Reading a minibinder's interface with ribosomal protein L7/L12

Our starting design is a 63-residue minibinder that rests mainly its third and fourth helices against a largely helical patch of the target, Streptomyces ribosomal protein L7/L12. All structures and outcomes here are computed predictions, untested by experiment.

Target: MTDGYFLLVCDDVPHDVVLTDPGVRVMDVVRVVRRLTGLSLWHSRVLATRIPAVILTCVSEENAAAAASALRDAGARAETREHPEPYAPNH

Starting design: SAEELVREIFSRLPEEYKPYFWDDILNFIVEEVAKADSEEDQRKAAEAMYEEFISGADWHLSQ

Predicted starting complex, target first:
């Protein structure tokens, strides 16, 4: 399965998910961050409180929206932003 | 209890890690460990959480 992968041109603009406020239920937010990022509990806890924090980078708009929604459901404030890629190297 | 087990396992923390072992992290770990159905499984979970904690804290302290 080598053919299509090497010229993947996505119509989707890649997005980042930025946590701007963990809110009052910090450890509920940390649980979501740990799940979304795969980071250790300690690293996720630090990330969730050193705001603004990029939780995910270069994901689809759909995945970014879902992640932001999960963070908000845990009580956080989060934004999705188009990834600011100033330059894309050749493949 | 899950709390006693977690405190026992985390009593091994080196001094440099203790300022980072906050109460909310302890409570999170106790809740996760308490989900296991037996003391043996709770100990395994606590050991896993200990290794996860050390690994993350080592990375941060090395920055």
């Amino acid at each position: 399965m080598t053919d299509g992968y090497f010229l993947l041109v996505c119509d989707d603009v890649p997005h980042d998910v930025v946590l701007t406020d963990p809110g009052v239920r910090v450890m509920d937010v940390v649980r979501v961050v740990r799940r979304l990022t795969g980071l250790s509990l300690w690293h996720s806890r630090v990330l969730a409180t050193r705001i603004p924090a990029v939780i995910l980078t270069c994901v689809s708009e759909e995945n970014a929206a879902a992640a932001a929604s999960a963070l908000r459901d845990a009580g956080a404030r989060a934004e999705t932003r188009e990834h600011p890629e100033p330059y894309a190297p050749n493949h | 209890s899950a709390e006693e087990l977690v405190r026992e396992i985390f009593s091994r923390l080196p001094e440099e890690y203790k300022p980072y072992f906050w109460d909310d992290i302890l409570n999170f770990i106790v809740e996760e460990v308490a989900k296991a159905d037996s003391e043996e499984d709770q100990r395994k979970a606590a050991e896993a959480m200990y290794e996860e904690f050390i690994s993350g804290a080592d990375w941060h302290l090395s920055q």

The binder's Ile25, Phe28, Ile29 and Met49 cover the target's Met27, Leu41 and Trp42, and its Tyr20, Phe53 and His60 also gather around that tryptophan. Binder acids pair with target arginines: Asp24 with Arg45, Glu31 and Glu32 with Arg31, and Glu52 with Arg34. Each round mutates the baseline, the best binder so far.

What happens to binding if we go with Trp22→Tyr/Ile25→Phe?

Prediction: It is roughly unchanged, and the baseline stays. Tyr22 gives up the packing on the target's Arg45, while Phe25 keeps isoleucine's contacts and also reaches the target's Met27 and Leu41. Loss and gain may cancel.

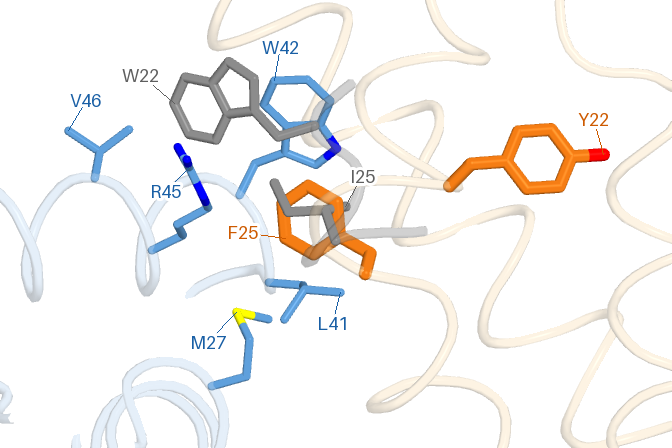
Trp22→Tyr/Ile25→Phe, with old side chains gray, new ones orange, and target Met27, Leu41, Trp42, Arg45 and Val46 blue. Dashes in these pictures mark polar contacts in a single prediction; only those that persist from model to model count as bonds in the text.

Does Glu52→Asp/Ala57→Ile make the association less stable?

Prediction: No, it becomes far more stable, and both mutations enter the baseline. Asp52 preserves glutamate's salt bridge to target Arg34 and hydrogen bond to the target's Leu41 backbone. Ile57 rests on target Trp42, which alanine only grazed, and binder Trp59 gains contact with target Trp42 and Val46. Fuller hydrophobic burial may explain the pair's effect.

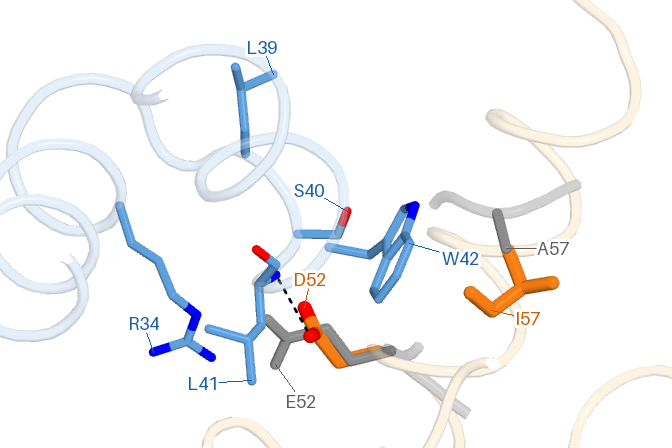
Glu52→Asp/Ala57→Ile beside target Arg34, Ser40, Leu41 and Trp42.

What does Tyr20→Arg/Lys35→Arg do to the interaction?

Prediction: Nothing notable; the interaction holds, as does the baseline. Arg20 lets go of target Trp42, as do binder Trp22 and Ile25, but binder Pro19 and Phe21 move in, perhaps compensating. Position 35 still places a positive charge near the target's Arg31.

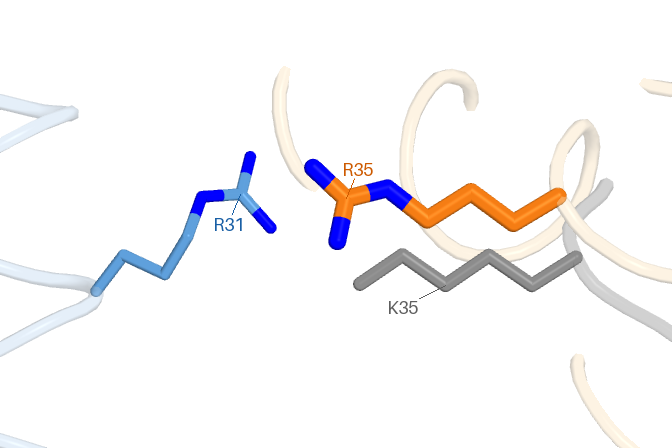
Lys35→Arg near target Arg31.

What would you expect from Phe28→Tyr/Glu31→Asp?

Prediction: Expect roughly unchanged binding, so neither is kept. Tyr28 covers the target's Met27, Arg31 and Leu41 as phenylalanine does. The shorter Asp31 loses its salt bridge to target Arg31, which may be affordable because binder Glu32 supplies another.

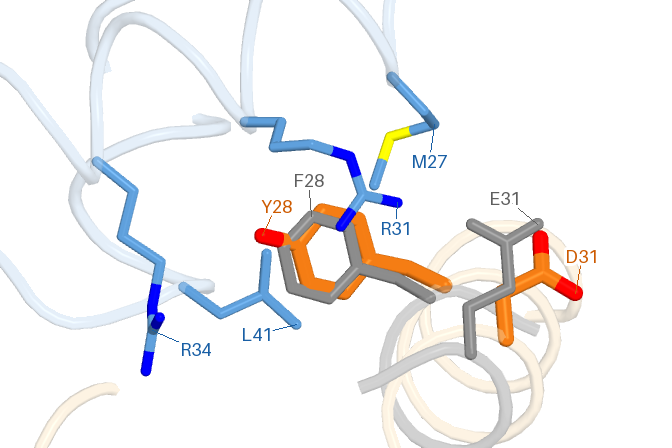
Phe28→Tyr/Glu31→Asp with target Met27, Arg31, Arg34 and Leu41.

What happens to binding with Tyr20→Gln/Phe53→Asp?

Prediction: It gets much weaker, and the baseline stands. Both original rings lie by target Trp42, though Phe53 only brushes it. The variant cannot be placed reliably, so we can only infer that polar replacements disturb this hydrophobic region or the binder's fold.

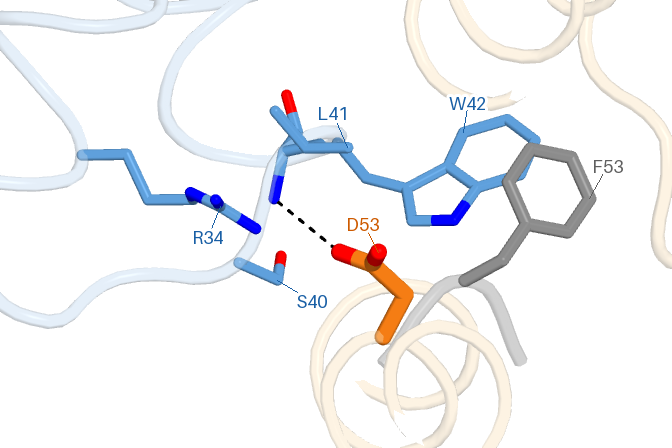
Phe53→Asp with target Arg34, Ser40, Leu41 and Trp42.

Does Phe28→Tyr/Asp52→Glu destabilize the complex?

Prediction: No, stability is about the same, and we keep the baseline. Tyr28 adds a hydrogen bond to target Arg34, and Glu52 makes the same contacts as aspartate. Either acid seems acceptable, hinting that Ile57 matters in the earlier gain, although no variant isolates it.

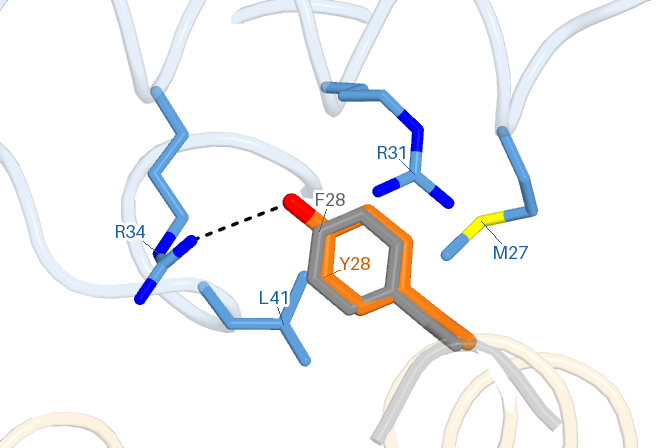
Phe28→Tyr among target Met27, Arg31, Refer Arg34 and Leu41.

Can you say what Phe28→Met/Ile57→Leu does to the interaction?

Prediction: It loosens it greatly, so both are set aside. Met28 retains the ring's partners and adds target Val30, and Leu57 still meets target Trp42. Elsewhere, however, binder Glu32 loses its salt bridge and binder Trp59 some of its packing. Shape seems to count as well as hydrophobicity.

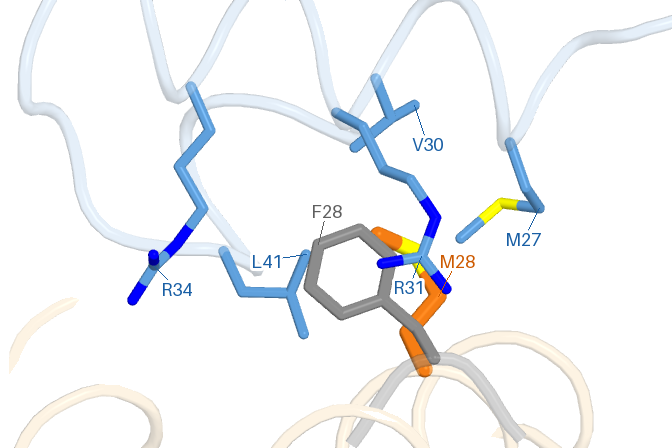
Phe28→Met with target Met27, Val30, Arg31 and Leu41.

What would you expect if we applied Tyr20→Ile/Asp52→Gln?

Prediction: Expect much weaker binding, leaving the baseline in place. There is no dependable pose to inspect. Neutral glutamine cannot reproduce the salt bridge to target Arg34, and isoleucine offers target Trp42 no ring; either could be costly.

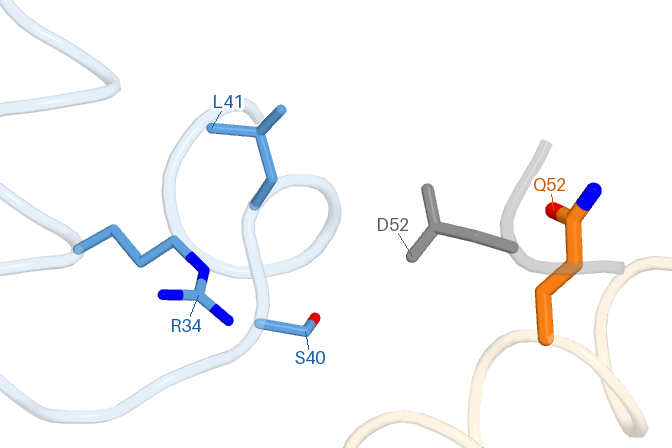
Asp52→Gln with target Arg34, Ser40 and Leu41.

How does binding respond to Phe28→Leu/Ile57→Thr?

Prediction: It weakens sharply, and neither carries forward. Leu28 no longer reaches target Arg31, Thr57 loses steady contact with target Trp42, and binder Ile25 and Ile29 come off target Leu41. The smaller side chains probably leave the hydrophobic patch poorly covered.

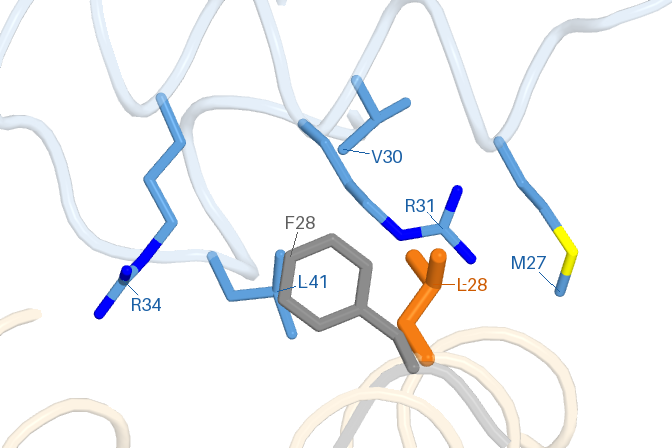
Phe28→Leu with target Met27, Val30, Arg31 and Leu41.

Does Glu32→Asn/Phe53→Val make the association less stable?

Prediction: Yes, far less stable, so the baseline remains. Target Arg31 loses its salt bridges from both binder positions 31 and 32, a plausible cause. Val53, like phenylalanine, only skims target Trp42, so any cost there may lie within the binder.

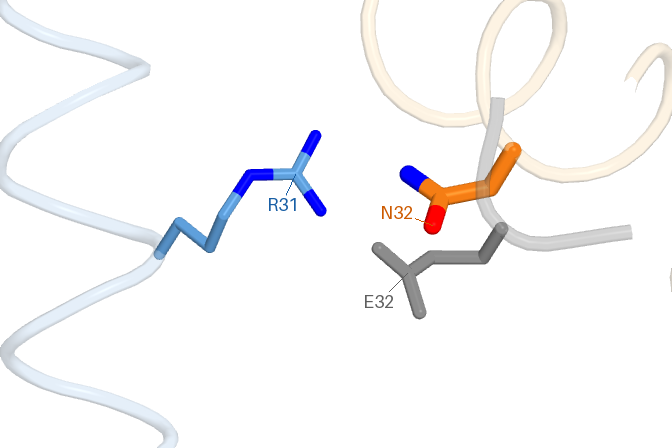
Glu32→Asn near target Arg31.

What does Tyr20→Phe/Trp59→Ser do to the interaction?

Prediction: It holds about level, and the baseline is unchanged. Ser59 surrenders the packing on target Trp42, His43 and Val46. Phe20 stays against that tryptophan and adds a backbone hydrogen bond to it, while binder Trp22 and Phe53 gain contacts that may offset the loss.

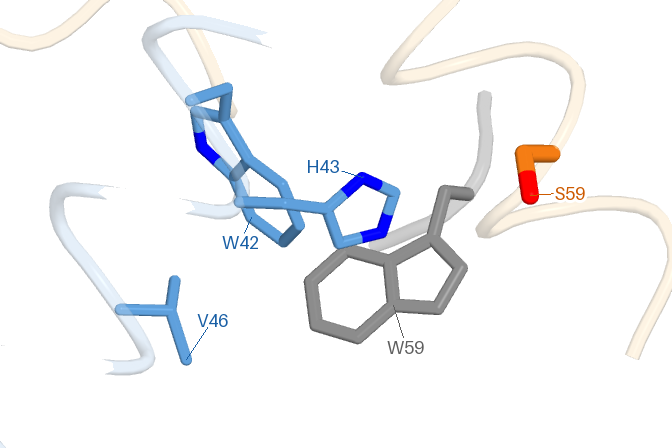
Trp59→Ser beside target Trp42, His43 and Val46.

What should we expect of Glu31→Val/Asp52→Pro?

Prediction: Expect far weaker binding; we drop both. The acids that pair with target Arg31 and Arg34 are gone, and proline may distort the binder's fourth helix. With no trustworthy pose, these explanations remain inferences.

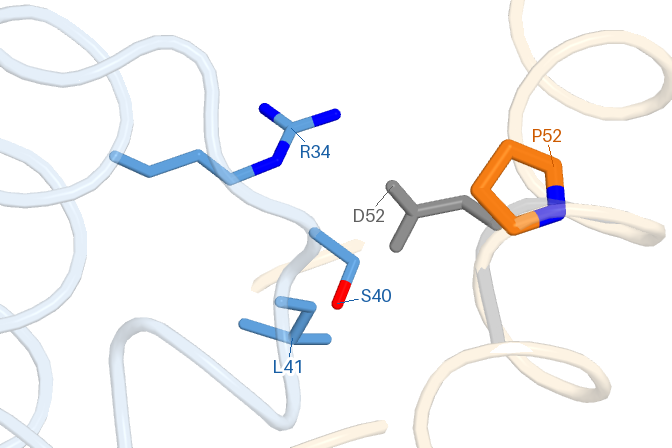
Asp52→Pro with target Arg34, Ser40 and Leu41.

What happens if we go with Met49→Tyr/Trp59→Ala?

Prediction: Binding improves, and this becomes the baseline. Tyr49 keeps target Leu41 but loses target Arg34, and Ala59 sheds tryptophan's packing. Meanwhile binder Tyr20 gains a backbone hydrogen bond to target Trp42, binder Phe53 settles against that residue, and binder Trp22 reaches target Val46. These mixed changes do not clearly explain the gain.

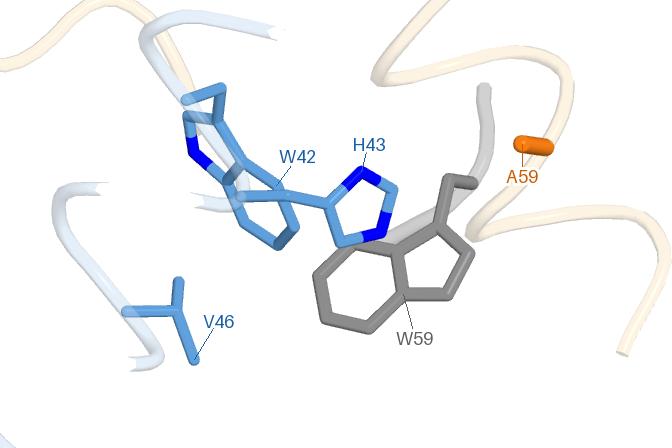
Trp59→Ala beside target Trp42, His43 and Val46.

Is the complex less stable with Tyr20→Leu/His60→Asp?

Prediction: Yes, much less, and the baseline stays. Leu20 still touches target Trp42 but lacks the backbone hydrogen bond, and Asp60 hardly reaches the tryptophan that histidine lay against. Removing two rings from its surroundings may be the cause.

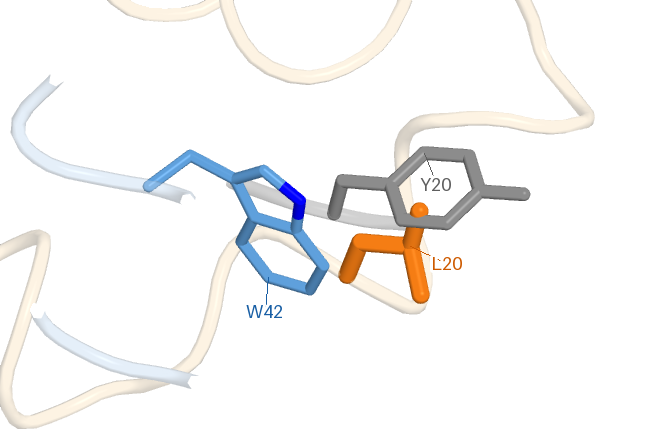
Tyr20→Leu next to target Trp42.

What does Asp24→Tyr/Gly56→His do to the interaction?

Prediction: It loosens it severely, so neither is adopted. Tyrosine cannot make aspartate's salt bridge to target Arg45, and histidine adds bulk near target Ser40 and His43. Lost charge pairing or crowding could be responsible, but the new pose is too uncertain to tell.

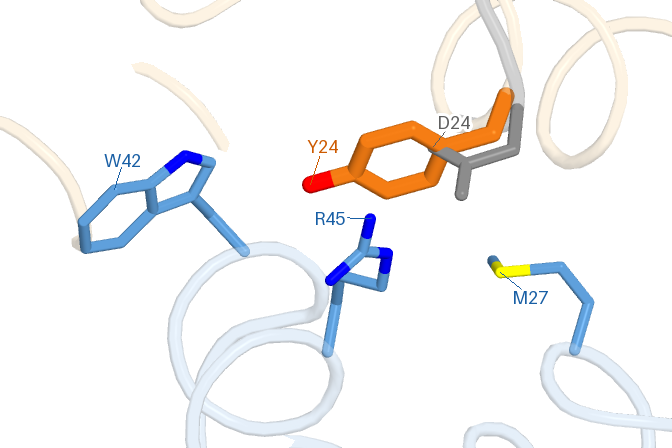
Asp24→Tyr, overlaid on the baseline's pose, with target Met27, Trp42 and Arg45.

What would you expect from Trp22→Asp/Ala59→Trp?

Prediction: Expect stronger binding, and both join the baseline. In the binder's loop, Asp22 trades packing on target Trp42, Arg45 and Val46 for a salt bridge to that arginine. The restored Trp59 covers target His43 and Val46, so the pair may add charge pairing while keeping the valine covered.

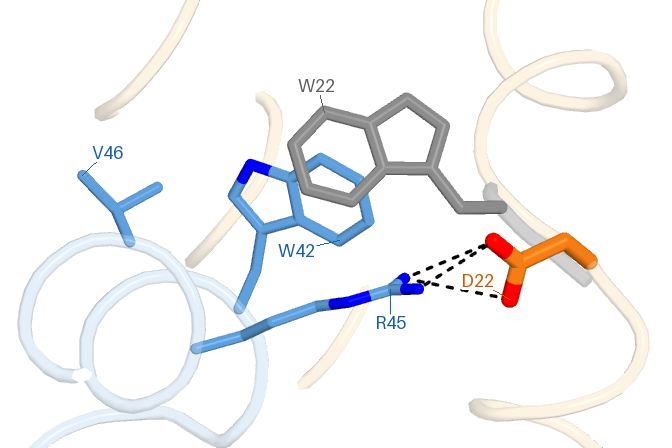
Trp22→Asp with target Trp42, Arg45 and Val46.

That variant ranks best overall. It differs from the start by Trp22→Asp/Met49→Tyr/Glu52→Asp/Ala57→Ile and is predicted to bind far better, with a confidently modelled interface.

Final design: SAEELVREIFSRLPEEYKPYFDDDILNFIVEEVAKADSEEDQRKAAEAYYEDFISGIDWHLSQ

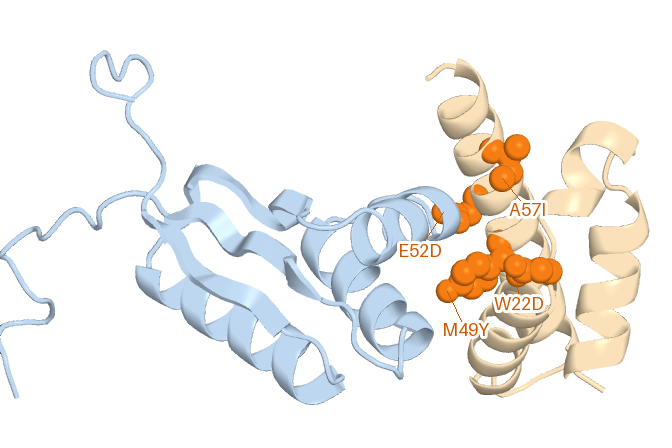
The final complex, with the target pale blue, the binder pale orange and side chains that differ from the start as orange spheres.

So what does this target want? The predictions favor a well-fitted hydrophobic center over its Met27, Leu41 and Trp42. On the binder, that means phenylalanine or tyrosine at 20 and 28 and isoleucine at 57, supported by Ile25, Ile29 and His60. Around this center they favor acids facing the target's arginines: binder positions 22 and 24 for Arg45, 32 for Arg31, and either acid at 52 for Arg34. The binder's Glu31 and Trp59 appear more negotiable.

The predictions discourage replacing the binder's ring at 28 or 53 with a nonaromatic side chain, or removing its acid at 24, 32 or 52. Each warning comes from paired mutations, so the share belonging to any single position remains uncertain.